Biochemist: How does an antibody grip a surface that mixes arginines and acidic groups with histidines, small nonpolar side chains and loop backbone? That is the problem posed by this AraC-type arabinose-binding/dimerisation domain-containing protein from an Alphaproteobacteria bacterium.

The target sequence is: MERAAFEARVREQGFDEIVERAMPANEVNAMHAHDFDAQILIVAGQMTMRREFGEHVFHTGEICEITAGTLHEERAGPLGATYVAGRRRRIMAAQ

The starting Fv, numbered sequentially along each chain, is: VH: EVKLLESGGGLVKPGGSLKLSCTASGISIDDSEMSWVRQIPEKRLEWVASIDDGGPTNYPDSVAGRFTISRDNVRNILYLQMSSLRSEDTALYYCARDIFLLYWGQGTLVTVSS VL: DIVMTQAAFSNPVTLGTSASISCRSTKSISDSNGKTFLYWYLQKPGQSPQLLIYQDDKLLSGVPNRFSSSGSGTDFTLRISRVEAEDVGVYYCAQSLDYNRTFGGGTKLEIK

The predicted pose of the binder on its target:
């Protein structure tokens, strides 16, 4: 998917915070969770996403989805990884 | 391997100021919530600041207006600026990561005493 | 603020038997979707706290399955089956329903 189309799509879905990240070759962002949902487009290189049920490699042009509260680890490929993430904060529901 | 290393603690008089640092490796501080938690004599743990990856900050009433959390995403360093310090702020200060407080540093001791 | 309350000491236990640590909140720590924002941490002597259980009863990977958490509403229990010497330390419950995180006062596990 092209970056501009991805950004337009995720904004329409309520992912109104757009960030770009670059990870050096083989960098690991150790297991963690966020209080937001994310959709992540790989724009260069590749990234391995590891979750409870296993791992998946995402290549340039592919999209990864992570929900709020999901533990995950990211590992950049041998040429690094650059990605664009759309983020959507958890909406506090009235009780 | 994830490492969080706090520094900048020390002895300070009431009314004084101190800036704590937390150097992170093995994680990116700009991709998750970061927090400061203090341990007051013996066992009590108290959350004192958090900064979301989008920038919003939160504080309990006990420190609001006196403490400021911030970060340098390029250097991967989290800060806690403390001012108007009181004796009850004496504690071991930990930095911690993420919304679950999954990773903790070893802490840096702040002593507020005349 | 939501106050989390723990007794300062557990009932002493013999190695190899089970221990229970109680935690009570002053109001519900569940959101409207039924998710409970309860956490358990262990602080071993001379160490920083470490996460054992997150979001109610979810066991962190690498933590032995002899640890479990149960409870509802405002009353929660951490159970340790077959207590080992390495389990010695102070156990803290915590909540993060809103942004205002609070911790219990800690319960020291005593072994006979």
């Amino acid at each position: 998917m092209e970056r501009a189309a991805f950004e337009a799509r995720v904004r329409e879905q309520g992912f109104d915070e757009i960030v770009e990240r670059a990870m050096p070759a083989n960098e690991v962002n150790a297991m963690h969770a966020h209080d937001f949902d994310a959709q992540i487009l790989i724009v260069a290189g590749q990234m391995t996403m590891r979750r409870e049920f296993g791992e998946h490699v995402f290549h340039t042009g592919e999209i990864c989805e992570i929900t709020a509260g999901t533990l995950h680890e990211e590992r950049a490929g041998p040429l690094g990884a650059t990605y664009v993430a759309g983020r959507r904060r958890r909406i506090m529901a009235a009780q | 391997e994830v490492k969080l290393l706090e520094s900048g603690g020390g002895l300070v008089k009431p009314g004084g100021s101190l800036k704590l640092s937390c150097t992170a490796s093995g994680i990116s501080i700009d991709d998750s919530e970061m927090s400061w938690v203090r341990q007051i004599p013996e066992k009590r743990l108290e959350w004192v600041a958090s900064i979301d990856d989008g920038g919003p900050t939160n504080y309990p009433d006990s420190v609001a207006g006196r403490f400021t959390i911030s970060r340098d995403n390029v250097r991967n360093i989290l800060y806690l600026q403390m001012s108007s310090l009181r004796s009850e702020d004496t504690a071991l200060y930990y930095c911690a990561r993420d919304i679950f407080l999954l990773y903790w540093g070893q802490g840096t001791l702040v002593t507020v005493s005349s | 603020d939501i106050v989390m309350t723990q007794a300062a000491f557990s009932n002493p236990v013999t190695l190899g038997t089970s221990a229970s640590i109680s935690c009570r909140s002053t109001k519900s720590i569940s959101d409207s979707n039924g998710k409970t924002f309860l956490y358990w941490y262990l602080q071993k002597p001379g160490q920083s706290p470490q996460l054992l259980i997150y979001q109610d009863d979810k066991l962190l990977s690498g933590v032995p399955n002899r640890f479990s958490s149960s409870g509802s509403g405002t009353d929660f229990t951490l159970r340790i089956s077959r207590v080992e010497a390495e389990d010695v330390g102070v156990y803290y419950c915590a909540q993060s329903l809103d942004y205002n995180r609070t911790f219990g006062g800690g319960t020291k596990l005593e072994i006979k």

Structural biologist: Every structure and effect here comes from a prediction model, and no binding has been measured. Each mutant is built on and compared with the reference, the best design so far.

Biochemist: Evaluate tyrosine in place of heavy-chain Asp98, together with lysine in place of heavy-chain Gly54.

Structural biologist: It probably underperforms the reference by far. Asp98, in CDR-H3, lies against target His32 and hydrogen-bonds to the Ala33 backbone, while Gly54 only grazes target Glu17 and Arg89. The mutant cannot be placed reliably, so the cause is open.

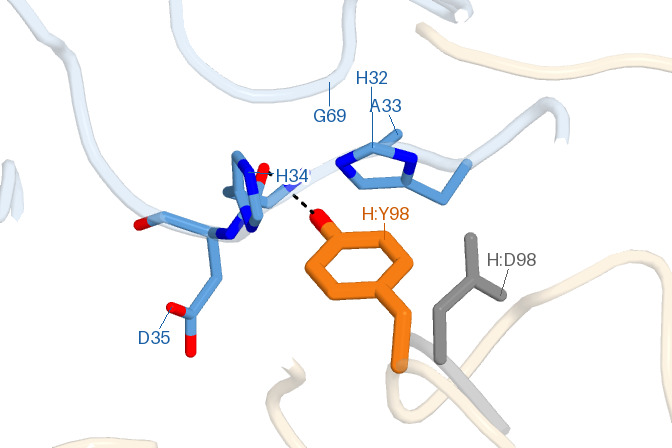
Tyrosine in place of heavy-chain Asp98 near target His32 and Ala33, with the old side chain gray, the new one orange and target residues blue. The close-ups each come from a single predicted structure, whose polar contacts are dashed; the text follows the consensus of the predictions, so the two can differ.

Biochemist: Should I expect lysine in place of heavy-chain Phe100, with histidine in place of light-chain Tyr54, to change binding?

Structural biologist: Yes, much for the worse, by prediction. Phe100 covers target Ala33, Gly69 and Leu71, and Tyr54, a framework residue, also meets Leu71. No dependable complex emerges, but more polar groups plausibly suit this nonpolar patch poorly.

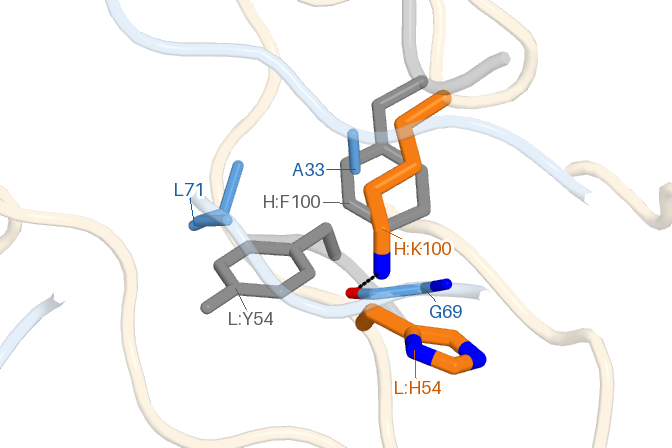
Lysine in place of heavy-chain Phe100 and histidine in place of light-chain Tyr54, by target Ala33, Gly69 and Leu71.

Biochemist: Does that same lysine, with proline in place of light-chain Tyr54, retain the reference's binding?

Structural biologist: It is predicted to fall short. Again both rings by target Leu71 are gone and the placement is uncertain. Nothing in the contacts explains why the drop is smaller with proline.

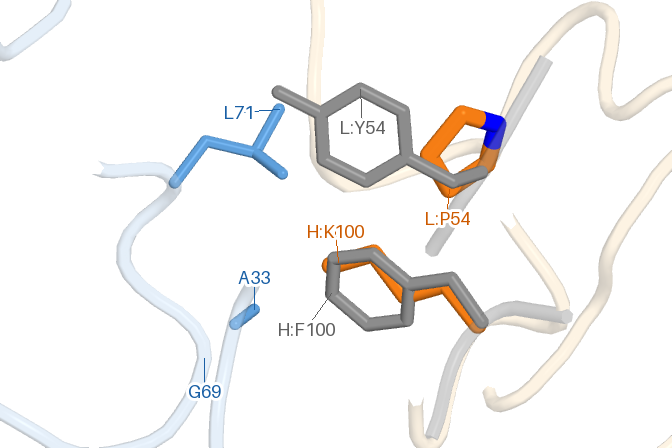
Lysine in place of heavy-chain Phe100 and proline in place of light-chain Tyr54, by target Ala33, Gly69 and Leu71.

Biochemist: How about glutamine in place of heavy-chain Ser32 and tyrosine in place of heavy-chain Asp53?

Structural biologist: That probably matches the reference. Gln32, like serine, only brushes the target. Tyr53 gives up salt bridges to target Arg87 and Arg89 but rests against Phe36 and Arg89, perhaps offsetting the loss. Heavy-chain Asp30 also loses its backbone hydrogen bond to target Arg21.

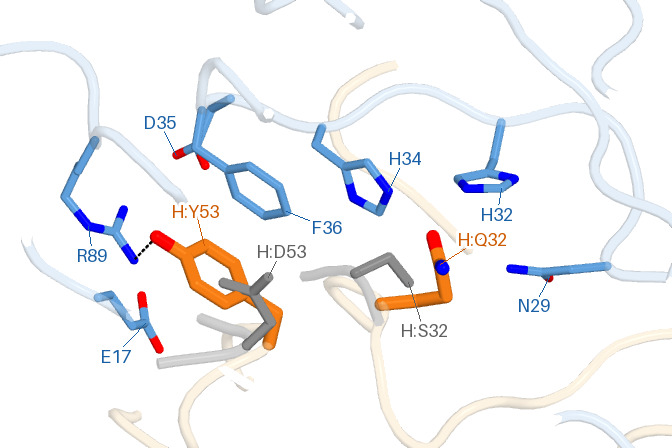
Glutamine in place of heavy-chain Ser32 and tyrosine in place of heavy-chain Asp53, near target His32, Phe36 and Arg89.

Biochemist: Would tyrosine in place of heavy-chain Asp31 and valine in place of heavy-chain Ser32 change binding?

Structural biologist: The prediction is a change for the better, and this becomes the reference. In CDR-H1, Asp31 hydrogen-bonds to target Asn29 and His34 but sits near the like charge of Glu74. Tyr31 instead leans on target Arg21, and Val32 makes firmer contact with His32. Less repulsion and better packing may outweigh the lost bonds, including those from heavy-chain Asp30 to Arg21, though neither mutation can take sole credit.

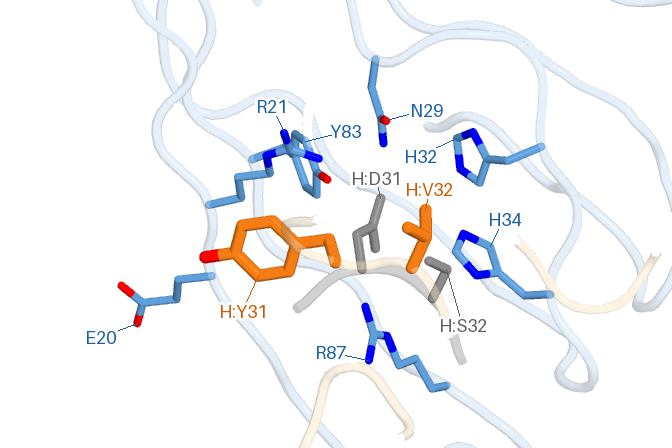
Tyrosine in place of heavy-chain Asp31 and valine in place of heavy-chain Ser32, near target Arg21, Asn29 and His32.

Biochemist: Where does tyrosine in place of heavy-chain Asp53, with arginine in place of heavy-chain Ile99, leave us?

Structural biologist: Far short of the reference in predicted binding. Asp53 pairs with target Arg87, and Ile99 lies along target Ala33, His34 and Asp35. The mutant has no trustworthy arrangement. Tyr53 was tolerated earlier, so I suspect the long, charged arginine, although the background differs.

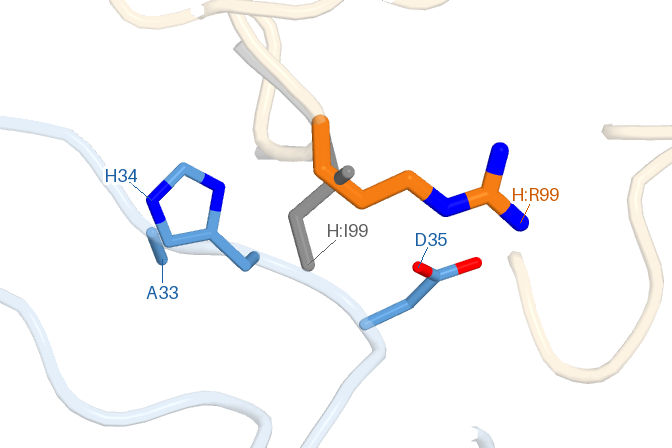
Arginine in place of heavy-chain Ile99, beside target Ala33, His34 and Asp35.

Biochemist: Evaluate leucine in place of heavy-chain Gly54.

Structural biologist: It probably outperforms the reference by a wide margin, and is carried forward. Glycine at this CDR-H2 position makes no lasting contact, whereas leucine reaches target Glu17, Val19 and Arg87. It likely buries the valine and the carbon stems of those charged residues.

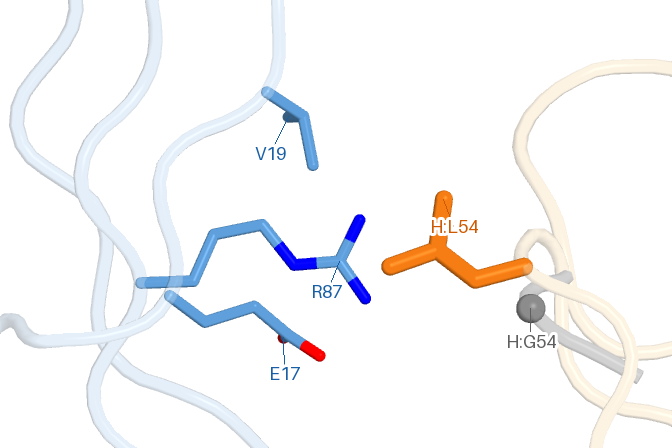
Leucine in place of heavy-chain Gly54, with target Glu17, Val19 and Arg87.

Biochemist: Should glutamate in place of heavy-chain Arg97 leave binding intact?

Structural biologist: Intact, as modelled, and the reference stays. Arg97 hydrogen-bonds to target Asn29 and the backbone of Ala30 and Met31, while glutamate hardly reaches the surface. Possibly in compensation, heavy-chain Gly26 gains a backbone hydrogen bond with target Ala30, and heavy-chain Ile27 shifts onto target Asn29 and His32.

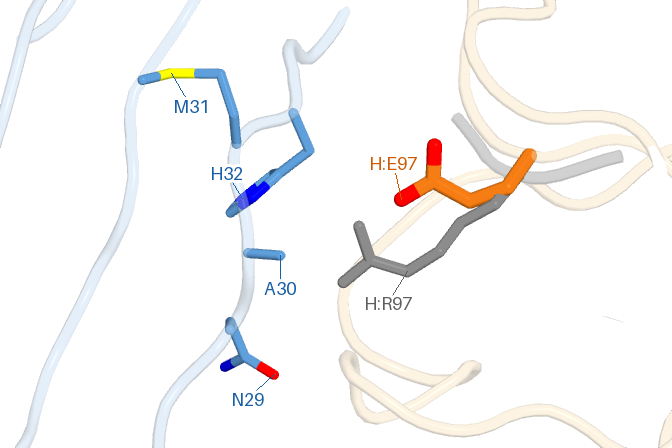
Glutamate in place of heavy-chain Arg97, near target Asn29, Ala30 and Met31.

Biochemist: Does tyrosine in place of light-chain Phe37, with histidine in place of light-chain Leu60, exceed the reference?

Structural biologist: It is expected to fall short. In CDR-L1, Tyr37 keeps the ring's contact with target Arg90 and adds a hydrogen bond, while His60, like leucine, merely skims target Leu71. These contacts do not explain the decline.

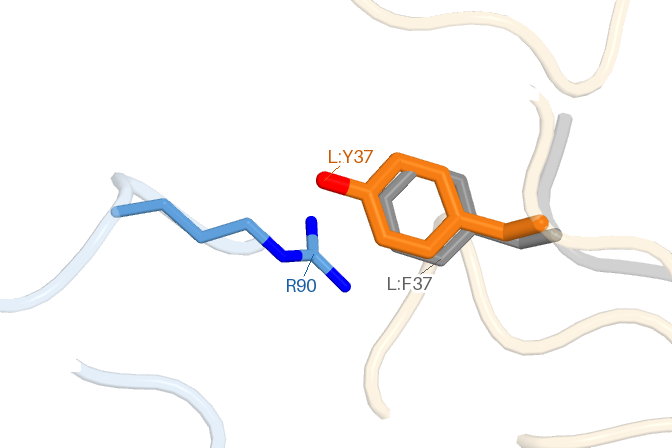
Tyrosine in place of light-chain Phe37, beside target Arg90.

Biochemist: Assess tyrosine in place of heavy-chain Val32 with aspartate in place of light-chain Phe37.

Structural biologist: It probably does far worse than the reference. Tyr32 keeps target His32 and adds Asn29 and a bond to the Ala30 backbone, but Asp37 loses target Arg90. Hydrogen bonds from heavy-chain Arg97 to target Asn29, heavy-chain Asp98 to target Ala33 and light-chain Lys35 to target Ala68 also vanish, suggesting a wider disturbance.

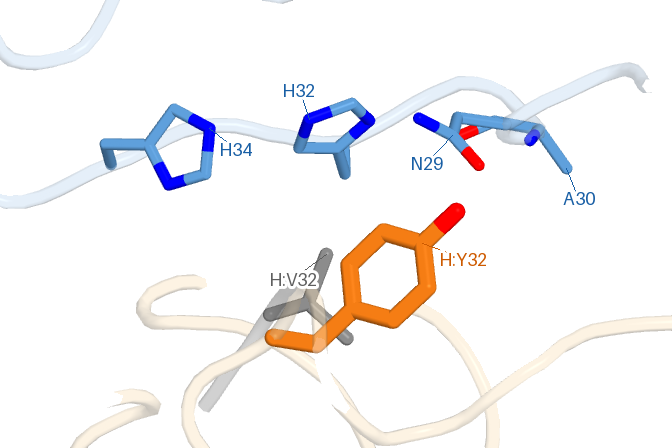
Tyrosine in place of heavy-chain Val32, near target Asn29, Ala30 and His32.

Biochemist: Would glutamate in place of heavy-chain Asp52 change binding?

Structural biologist: Yes, sharply for the worse in the prediction. Aspartate bridges target Arg87 and Arg89, but glutamate keeps only Arg89. The charge is identical, so the extra methylene probably misplaces the carboxylate.

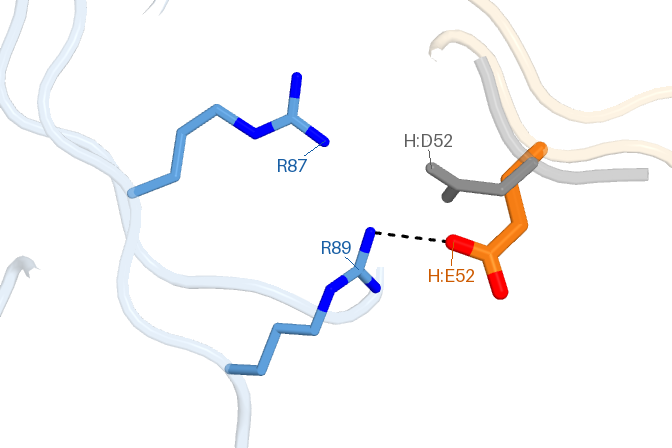
Glutamate in place of heavy-chain Asp52, with target Arg87 and Arg89.

Biochemist: Is binding retained with serine in place of heavy-chain Tyr31 and lysine in place of heavy-chain Arg97?

Structural biologist: It is computed to fall far short. Serine scarcely meets target Arg21, where the ring rested, and lysine keeps only the bond to the target's Met31 backbone. Since glutamate was tolerated at position 97, the missing ring is the likelier cause.

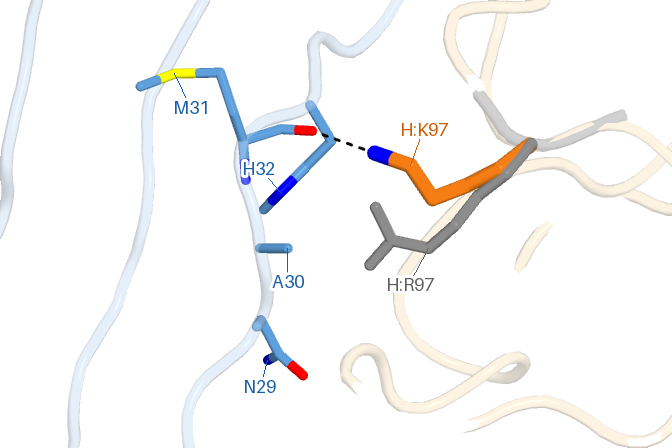
Lysine in place of heavy-chain Arg97, near target Asn29, Ala30 and Met31.

Biochemist: Evaluate glycine in place of heavy-chain Tyr31.

Structural biologist: It probably underperforms the reference. Glycine leaves target Arg21 almost untouched, and a regained salt bridge from heavy-chain Asp30 to that arginine does not make up the difference. This single mutation suggests that the tyrosine itself contributes.

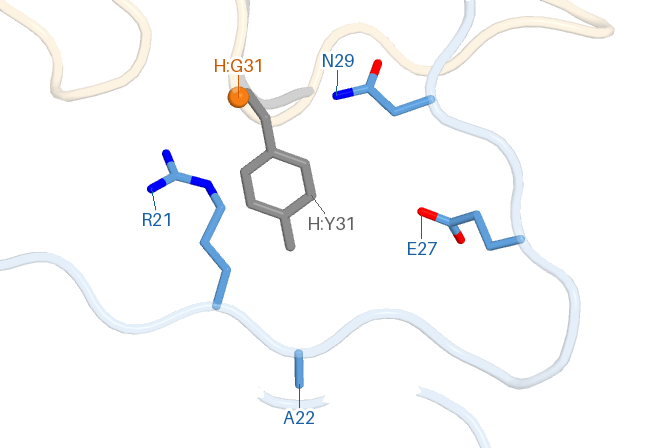
Glycine in place of heavy-chain Tyr31, near target Arg21 and Asn29.

Biochemist: What should I expect from valine in place of heavy-chain Arg97 and leucine in place of light-chain Tyr99?

Structural biologist: A predicted change for the better, giving a new reference. Val97 abandons the arginine's hydrogen bonds, and heavy-chain Gly26 and Ile27 settle as they did with glutamate. In CDR-L3, Leu99 nestles against target Met92 and Gln95, where tyrosine only grazed Met92. That fit may supply the gain, but neither mutation appears alone.

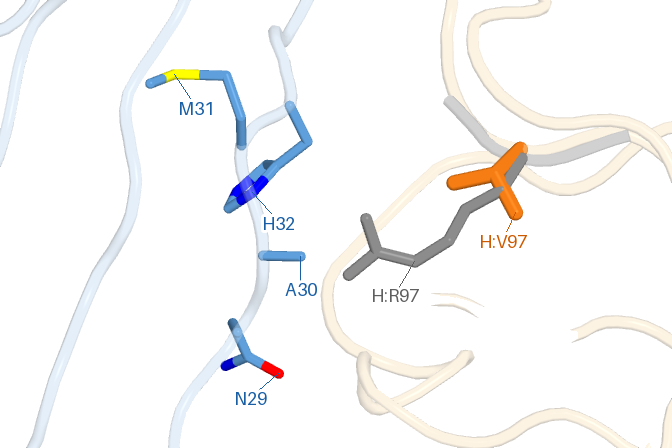
Valine in place of heavy-chain Arg97, near target Asn29, Ala30 and Met31.

Biochemist: Does leucine in place of heavy-chain Phe100, with aspartate in place of light-chain Phe37, hold its own?

Structural biologist: It is predicted to fall short. Leu100 keeps target Ala33 and Leu71 but misses Gly69. Asp37 swaps ring contact with target Arg90 for a salt bridge, and light-chain Leu99 loses target Met92. The new ion pair apparently cannot repay the lost packing.

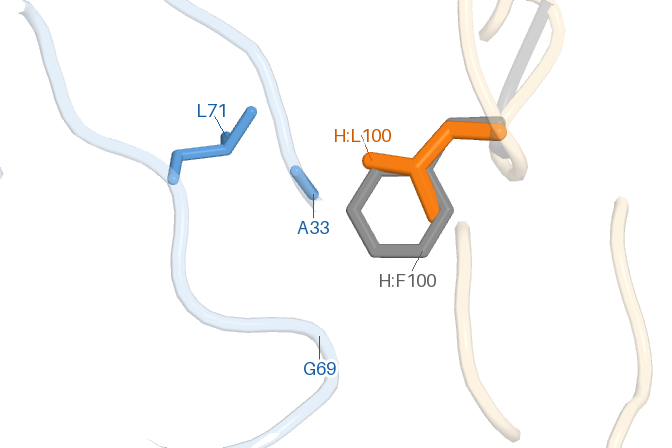
Leucine in place of heavy-chain Phe100, by target Ala33, Gly69 and Leu71.

Biochemist: Assess leucine in place of heavy-chain Gly26 with tyrosine in place of heavy-chain Ile27.

Structural biologist: It probably trails the reference badly. Position 26 loses its backbone bond with target Ala30, and Tyr27 sits on Ala30 instead of Asn29 and His32. Heavy-chain Ser28 also loses hydrogen bonds to target Glu27 and Asn29. The added bulk may push this loop out of register.

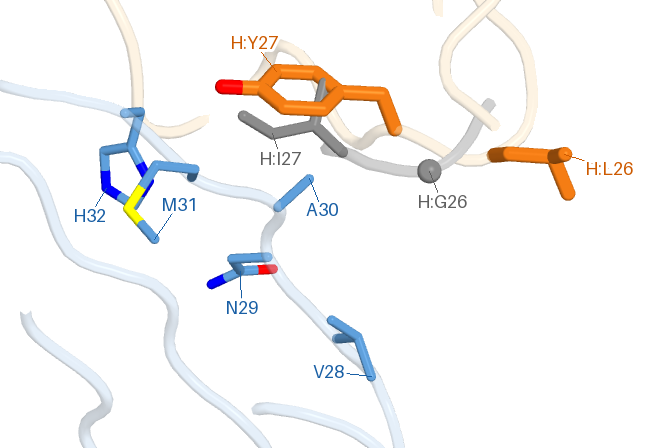
Leucine in place of heavy-chain Gly26 and tyrosine in place of heavy-chain Ile27, near target Asn29, Ala30 and His32.

Biochemist: Would glycine in place of heavy-chain Tyr31, with histidine in place of heavy-chain Phe100, leave binding intact?

Structural biologist: No, it is modelled as much weaker. Gly31 gains a backbone bond to target His34 but forfeits the ring's contacts with Arg21, Met23 and Asn29. His100 keeps phenylalanine's partners and adds a bond to the target's Gly69 backbone. Glycine was already unfavorable, so histidine's share is unclear.

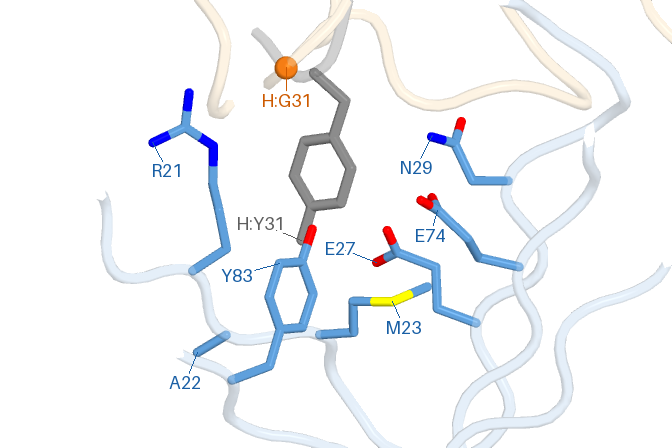
Glycine in place of heavy-chain Tyr31, near target Arg21, Met23 and Asn29.

Biochemist: How does tyrosine in place of heavy-chain Ile27, with valine in place of heavy-chain Tyr31, compare?

Structural biologist: Its predicted binding falls far short. Ile27 fits against target Asn29 and His32, and Tyr31 spans target Arg21, Met23 and Asn29. The mutant's position is unresolved, so I can only infer that enlarging the first and shrinking the second spoils the fit.

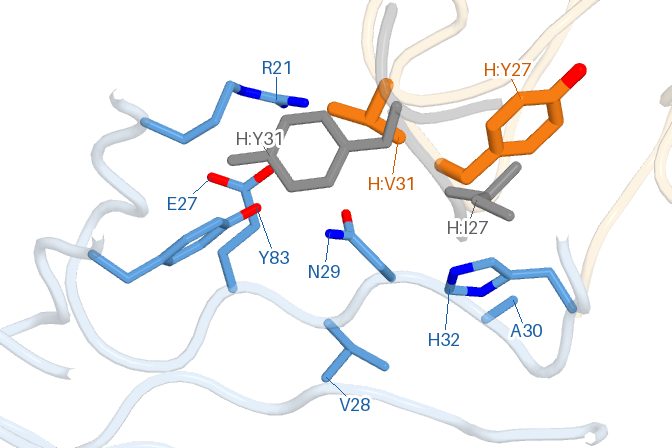
Tyrosine in place of heavy-chain Ile27 and valine in place of heavy-chain Tyr31, near target Arg21, Asn29 and His32.

Biochemist: Which design comes out best overall?

Structural biologist: The one carrying heavy-chain Tyr31, Val32, Leu54 and Val97 with light-chain Leu99. It is predicted to bind far better than the start, with a confidently modelled interface.

Its sequence is: VH: EVKLLESGGGLVKPGGSLKLSCTASGISIDYVEMSWVRQIPEKRLEWVASIDDLGPTNYPDSVAGRFTISRDNVRNILYLQMSSLRSEDTALYYCAVDIFLLYWGQGTLVTVSS VL: DIVMTQAAFSNPVTLGTSASISCRSTKSISDSNGKTFLYWYLQKPGQSPQLLIYQDDKLLSGVPNRFSSSGSGTDFTLRISRVEAEDVGVYYCAQSLDLNRTFGGGTKLEIK

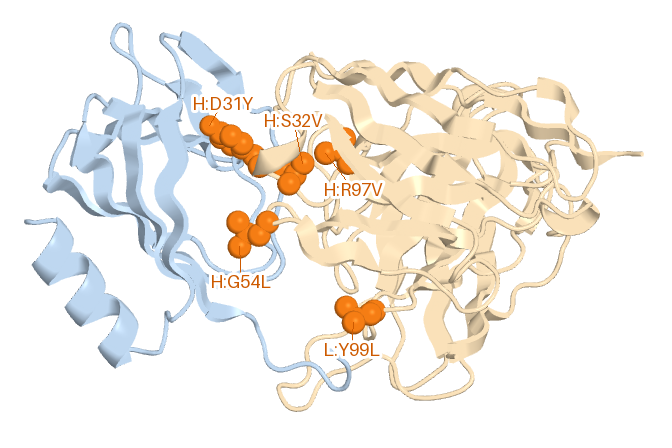
The final complex, with the target pale blue, the binder pale orange and side chains that differ from the start as orange spheres.

Biochemist: So what does this target want from a binder?

Structural biologist: The predictions favor well-fitted packing alongside precisely placed acids. The clearest single mutations support heavy-chain Leu54 over target Val19, heavy-chain Tyr31 against target Arg21, and the short heavy-chain Asp52 facing target Arg89. Heavy-chain Asp30 and Asp53 add salt bridges to target arginines, while heavy-chain position 97 needs no positive charge.

Paired mutations give weaker support for keeping heavy-chain Gly26, Ile27 and Val32 along the target's Asn29 to His32 stretch, heavy-chain Asp98 and Ile99 by target Ala33, and the rings of heavy-chain Phe100 and light-chain Tyr54 on target Leu71. They also favor light-chain Phe37 on target Arg90 and light-chain Leu99 by target Met92.

Avoid shrinking heavy-chain Tyr31 or lengthening heavy-chain Asp52. Be wary of bulk at heavy-chain 26 and 27, positive charge at heavy-chain 99 and 100, and trading a well-seated ring for a new hydrogen bond or salt bridge.